# Edits to a nanobody against a DUF771 domain-containing protein

The target is a DUF771 domain-containing protein from Limosilactobacillus.

Target sequence: MSKVSLSNLEISIPDNLVVIPKTELDRLWNDELVGRMWGITDVAKRLGVSDKWVRNEILYNPRFKLEIENLKLQGVVIKGPGTSPWRFQASKFGPWLDNHIQNFKWS

Starting nanobody, numbered sequentially along the chain: EVKLVESGGGLVQPGGSLRLSCAASGSDVDFPDMGWYRQTPGKQRDLVADIEIFGTTYYGDSVKGRFTISRDNTKNTVYLQMNSLKPEDTAVYYCYGEDSDGDIYWGQGTQVTVSS

All structures and binding changes described here are computed predictions, not measurements.

Trial 1. The Val29→Ile variant was predicted to bind the target about as well as the starting design, which served as the baseline. Neither side chain at this CDR1 position made steady contact with the target, so the extra methylene group probably had nothing to act on. The edit was not kept.

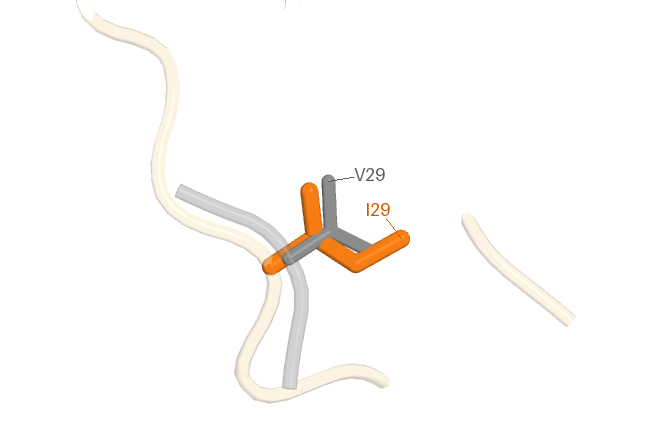
Val29→Ile, with no target residue near enough to draw; close-ups show old side chains in gray, new ones in orange and target residues in blue. Dashes in these pictures mark polar contacts in a single prediction; only those that persist from model to model count as bonds in the text.

Trial 2. With Asp101→Ser applied in CDR3, predicted binding was maintained. Aspartate had rested against the target's Lys52 and formed a backbone hydrogen bond to its Arg55. Serine gave up the first contact but retained the second, which suggested that the negative charge mattered little. The baseline did not change.

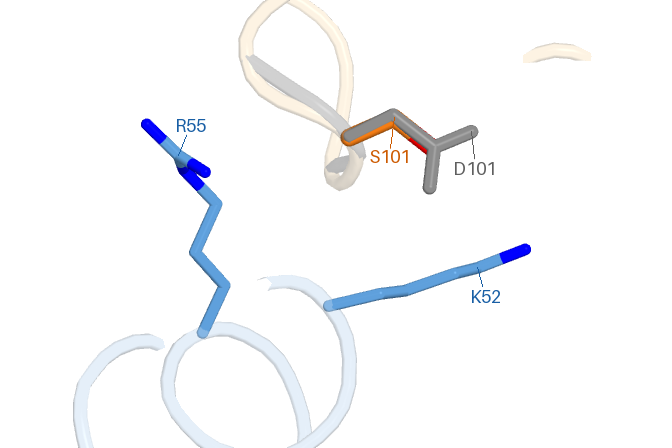
Asp101→Ser with target residues Lys52 and Arg55.

Trial 3. If tested, Gly102→Asp would be expected to come out far behind the baseline. This CDR3 glycine only grazed the target's Arg55, and with aspartate in its place the nanobody could not be placed reliably on the target. An acid near an arginine may look attractive, but the loop may have needed glycine's small size or backbone freedom. Glycine stayed.

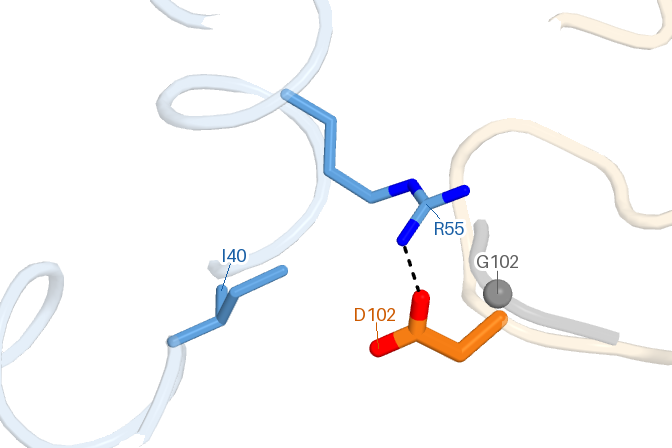
Gly102→Asp with target residues Ile40 and Arg55.

Trial 4. The Asp99→Ser variant bound about as well as the baseline in the prediction. The CDR3 aspartate had made only a glancing contact with the target's Arg55, and serine made no steady contact, so there was apparently little to lose. The edit was set aside.

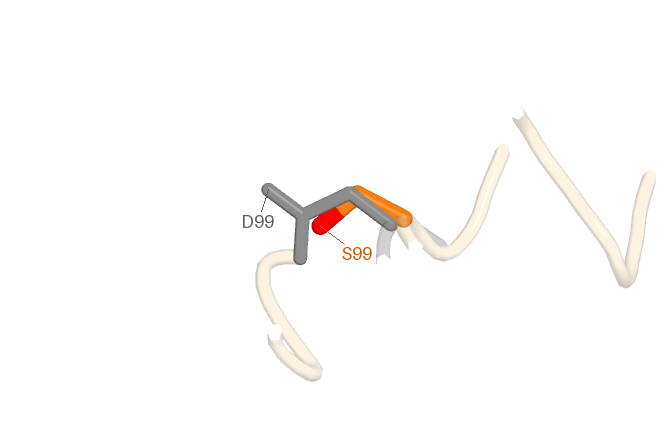
Asp99→Ser, with no target residue near enough to draw.

Trial 5. With Glu52→Asp applied in CDR2, modelled binding was enhanced. The glutamate had formed a salt bridge with the target's Lys72, but it also lay close to the like charge of the target's Glu69. Aspartate, one carbon shorter, had no steady contact with the target, and a second salt bridge, from the binder's Glu98 to the target's Lys79, disappeared too. Relief of the repulsion may have outweighed both losses, since exposed salt bridges often contribute little. This variant became the baseline.

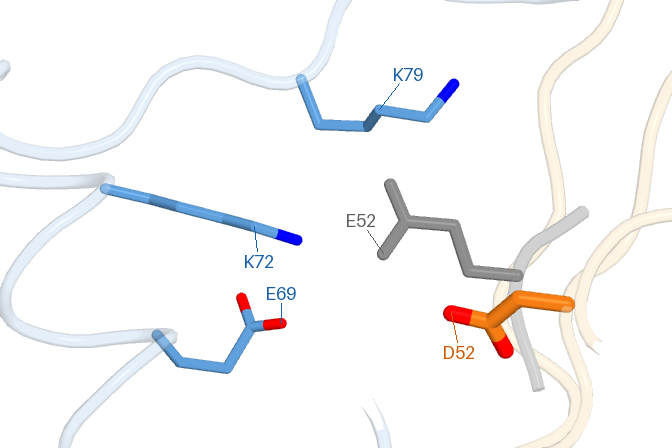
Glu52→Asp with target residues Glu69, Lys72 and Lys79.

Trial 6. Asp99→Glu would be expected to test level with the baseline. The longer acid brushed the target's Arg55 just as aspartate had, without forming a salt bridge. Together with the serine variant, this suggested that neither charge nor reach counted for much at this position. Aspartate was retained.

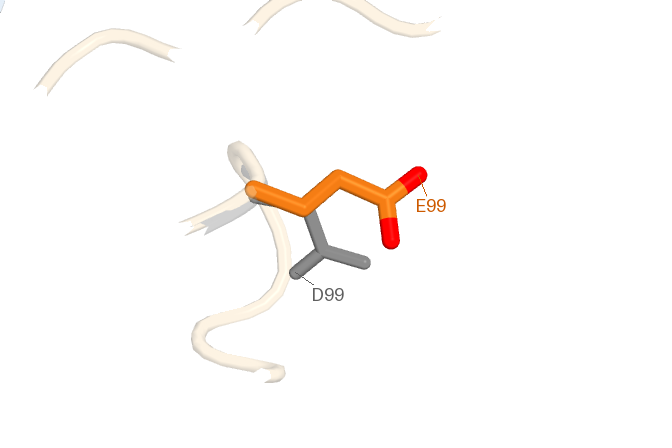
Asp99→Glu, with no target residue near enough to draw.

Trial 7. The Gly102→Ser variant was predicted to bind worse. Serine added a faint contact with the target's Ile40 to the existing one with Arg55, while the binder's Asp33 lost a salt bridge it made to the target's Lys79 in the baseline. Since even a small, neutral side chain was unfavorable, the earlier trouble with aspartate was probably more than a matter of charge. The edit was dropped.

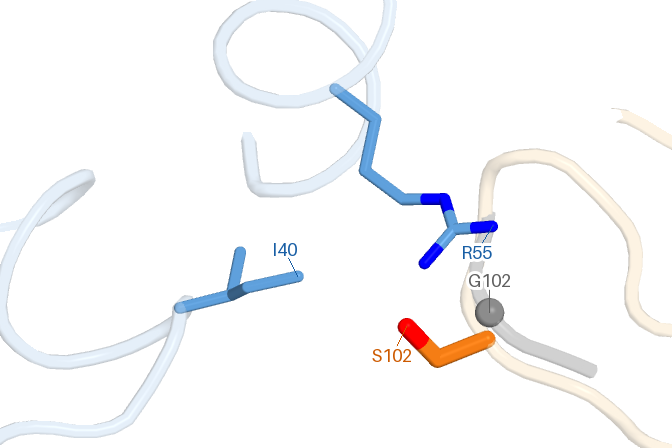
Gly102→Ser with target residues Ile40 and Arg55.

Trial 8. With Tyr58→Val + Tyr96→His applied, predicted binding was reduced. In CDR2, valine still lay against the target's Pro81, as tyrosine had. In CDR3, histidine stayed against the target's Gly82 and Thr83 but lacked tyrosine's hydrogen bond to the Gly82 backbone. The binder's framework Leu47 also lost contact with Gly82. Smaller side chains may have held this target loop less snugly, although the cost could not be divided between the edits. Neither was kept.

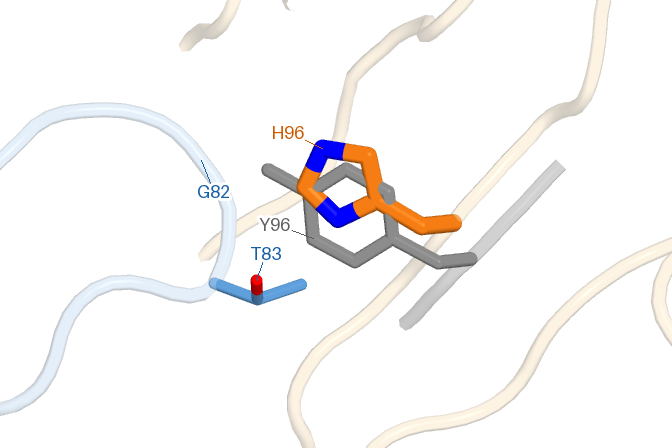
Tyr96→His with target residues Gly82 and Thr83.

Trial 9. If tested, Pro32→Trp + Tyr96→Gln should fall far behind the baseline, according to the prediction. Pro32 in CDR1 had rested on the target's Tyr60, and Tyr96 had held the target's Gly82 and Thr83. The variant gave no trustworthy bound structure, so its contacts could not be read. Tryptophan may have been too bulky, or glutamine a poor substitute for an aromatic ring, or both. The baseline stood.

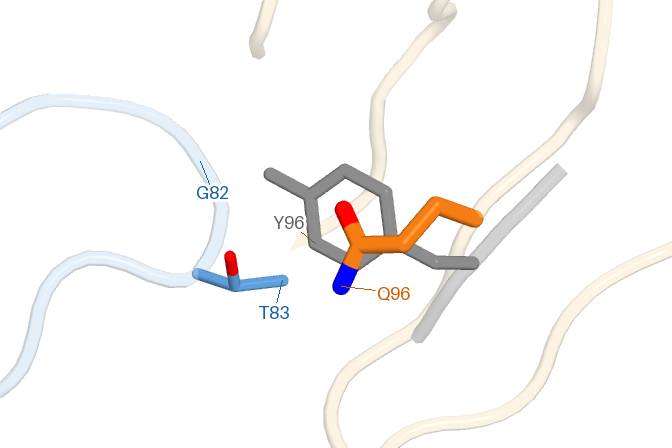
Tyr96→Gln with target residues Gly82 and Thr83.

Trial 10. The Tyr96→Leu + Ser100→Gly variant bound worse in the model. Leucine reached the target's Thr83 but lost both the packing and the hydrogen bond at Gly82, and the binder's framework Trp106 came away from Thr83. Ser100 in CDR3 had leaned on the target's Lys52 and hydrogen-bonded to its Asn56, whereas glycine merely skimmed these residues, Asp51 and Arg55. Each edit removed a hydrogen bond, so either could have contributed. Both were discarded.

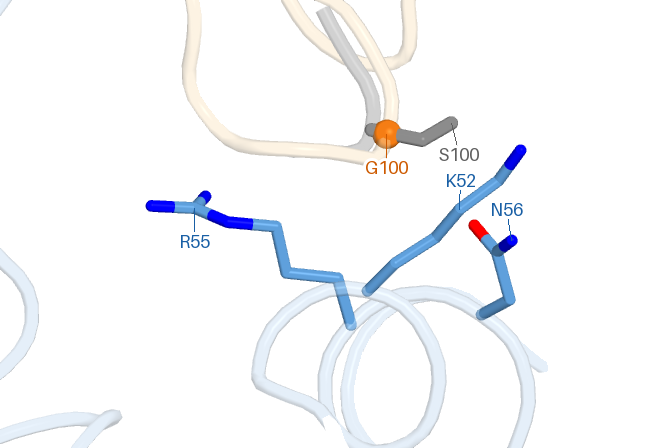
Ser100→Gly with target residues Lys52, Arg55 and Asn56.

Trial 11. With Tyr96→Lys applied, computed binding was greatly reduced. Lysine preserved a hydrogen bond to the backbone of the target's Gly82 but lost the packing against Gly82 and Thr83. Two framework aromatics of the binder also lost packing, Tyr37 with Gly82 and Trp106 with Thr83. This single edit showed that the hydrogen bond was not enough. The tyrosine ring probably completed an aromatic surface around the target loop, a role that suits a flexible, charged chain poorly. Tyrosine stayed.

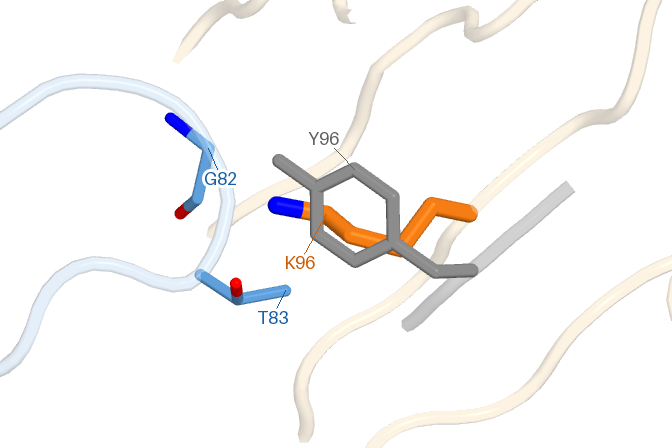
Tyr96→Lys with target residues Gly82 and Thr83.

Trial 12. Glu98→Gln + Asp101→Ser would be expected to come out ahead of the baseline. In CDR3, glutamine traded the glutamate's salt bridge with the target's Arg55 for a light touch. Serine grazed the target's Lys52 and Arg55, as aspartate did in this baseline, and the binder's Asp33 lost its salt bridge to the target's Lys79. These contacts did not explain the gain. Asp101→Ser alone had made little difference, but on an earlier baseline, so the credit could not be given firmly to glutamine. Both edits were carried forward.

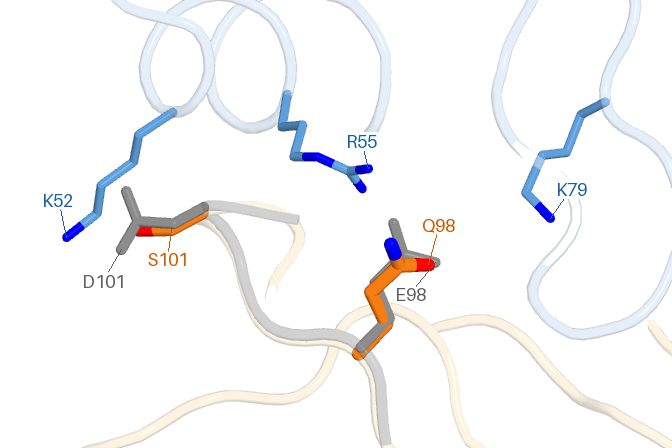
Glu98→Gln + Asp101→Ser with target residues Lys52, Arg55 and Lys79.

Trial 13. The Asp28→Ile + Pro32→Leu variant was predicted to bind better. Position 28 in CDR1 had no steady target contact before or after. Leucine kept proline's contact with the target's Tyr60 and also reached its Arg55, while the binder's Ser100 lost its hydrogen bond to the target's Asn56. A longer aliphatic side chain can cover both an aromatic ring and the nonpolar stem of an arginine. That made leucine a plausible source of the gain, though it was not tried alone. The pair entered the baseline.

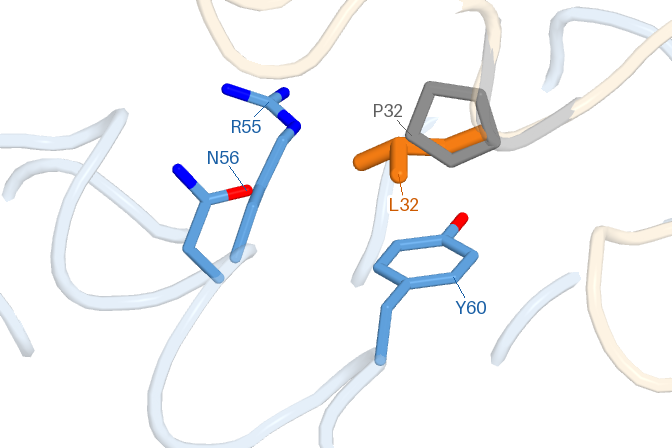
Pro32→Leu with target residues Arg55, Asn56 and Tyr60.

Trial 14. With Asp33→Phe + Phe54→Gly applied, predicted binding fell sharply. Asp33 in CDR1 had lain against the target's Tyr60 and hydrogen-bonded to it, while Phe54 in CDR2 had covered the target's Tyr60, Asn61, Pro62 and Lys65. The variant's position on the target was too uncertain to interpret. Removing a polar partner and a broad ring together probably undermined the Tyr60 patch, but their separate effects remained unknown. Neither edit was adopted.

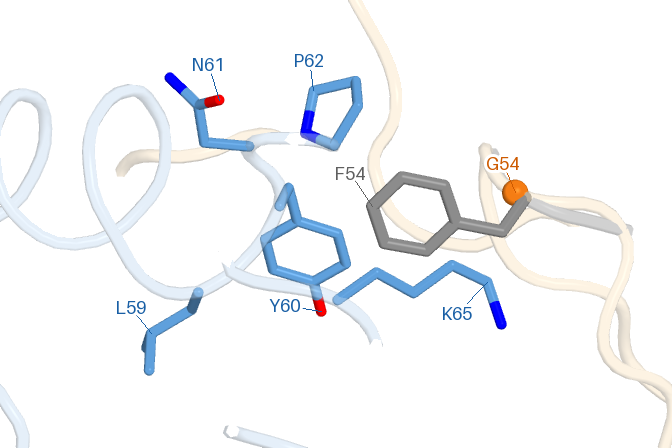
Phe54→Gly, laid onto the baseline's pose, with target residues Leu59, Tyr60, Asn61, Pro62 and Lys65.

Trial 15. If tested, Asp50→Glu + Ile104→Ala would be expected to trail the baseline. In CDR2, glutamate kept the hydrogen bond to the backbone of the target's Gly82 but no longer nestled against that residue. In CDR3, alanine lost isoleucine's contact with the target's Thr83. The binder's Tyr37 also lost a hydrogen bond to Thr83, and Trp106 its packing there. Lengthening one side chain and trimming another apparently loosened the fit around this loop. The baseline was unchanged.

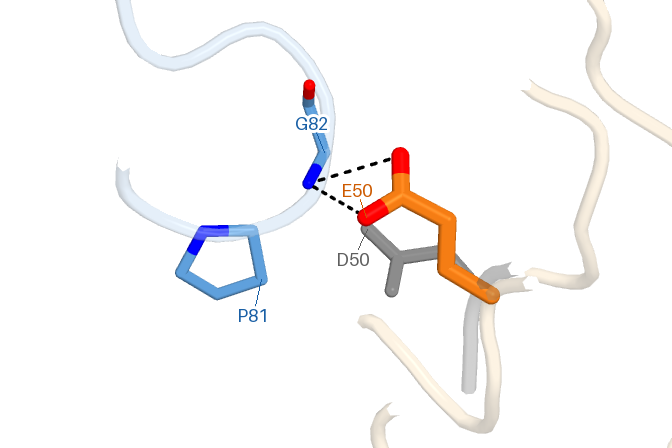
Asp50→Glu with target residues Pro81 and Gly82.

Trial 16. The Ser101→His + Gly102→Ala variant bound worse in the prediction. Histidine lay against the target's Lys52 but lacked the backbone hydrogen bond to Arg55 that serine made in this baseline. Alanine, like glycine, only brushed Arg55, and the binder's Trp106 lost contact with the target's Thr83. The result agreed with a preference for glycine at 102, although histidine may have shared the cost. Both edits were dropped.

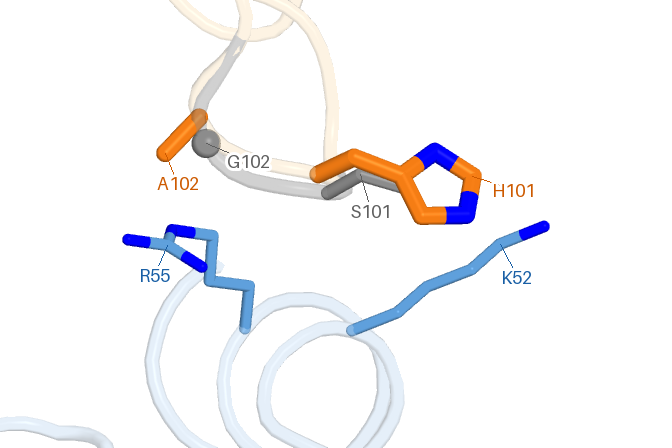
Ser101→His + Gly102→Ala with target residues Lys52 and Arg55.

The best design overall came from trial 13 and carried Asp28→Ile + Pro32→Leu + Glu52→Asp + Glu98→Gln + Asp101→Ser. It was predicted to bind far better than the starting nanobody, with a confidently modelled interface.

Final sequence: EVKLVESGGGLVQPGGSLRLSCAASGSIVDFLDMGWYRQTPGKQRDLVADIDIFGTTYYGDSVKGRFTISRDNTKNTVYLQMNSLKPEDTAVYYCYGQDSSGDIYWGQGTQVTVSS

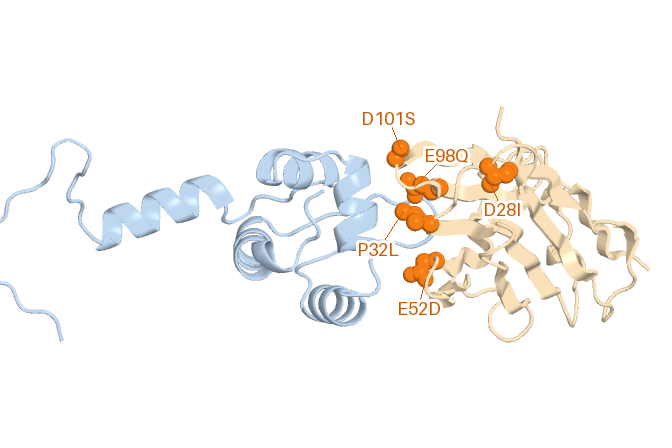
The final complex, with the target in pale blue, the binder in pale orange and side chains that differ from the start as orange spheres.

The predictions favored a close, largely aromatic fit around the target's Pro81–Gly82–Thr83 loop. The binder's Tyr96 supplied both a ring and a hydrogen bond, and every variant that replaced it fared worse. Asp50 and Tyr37 added hydrogen bonds, while Leu47, Tyr58, Ile104 and Trp106 provided nonpolar cover. Around the target's Tyr60, the favored design offered an aliphatic Leu32 and Ile53, a hydrogen-bonding Asp33, and an aromatic Phe54 that extended to the target's Asn61, Pro62 and Lys65.

Beside the target's helical Lys52 and Arg55, the predictions favored small, neutral binder residues, namely Ser100, Ser101 and especially Gly102. Acids were not needed at binder positions 98, 99 or 101, despite the positive charges nearby. The changes they disfavored were a long acid at binder position 52 near the target's Glu69, the addition of a side chain at 102, and the loss of packing around the target's Gly82, Thr83 or Tyr60.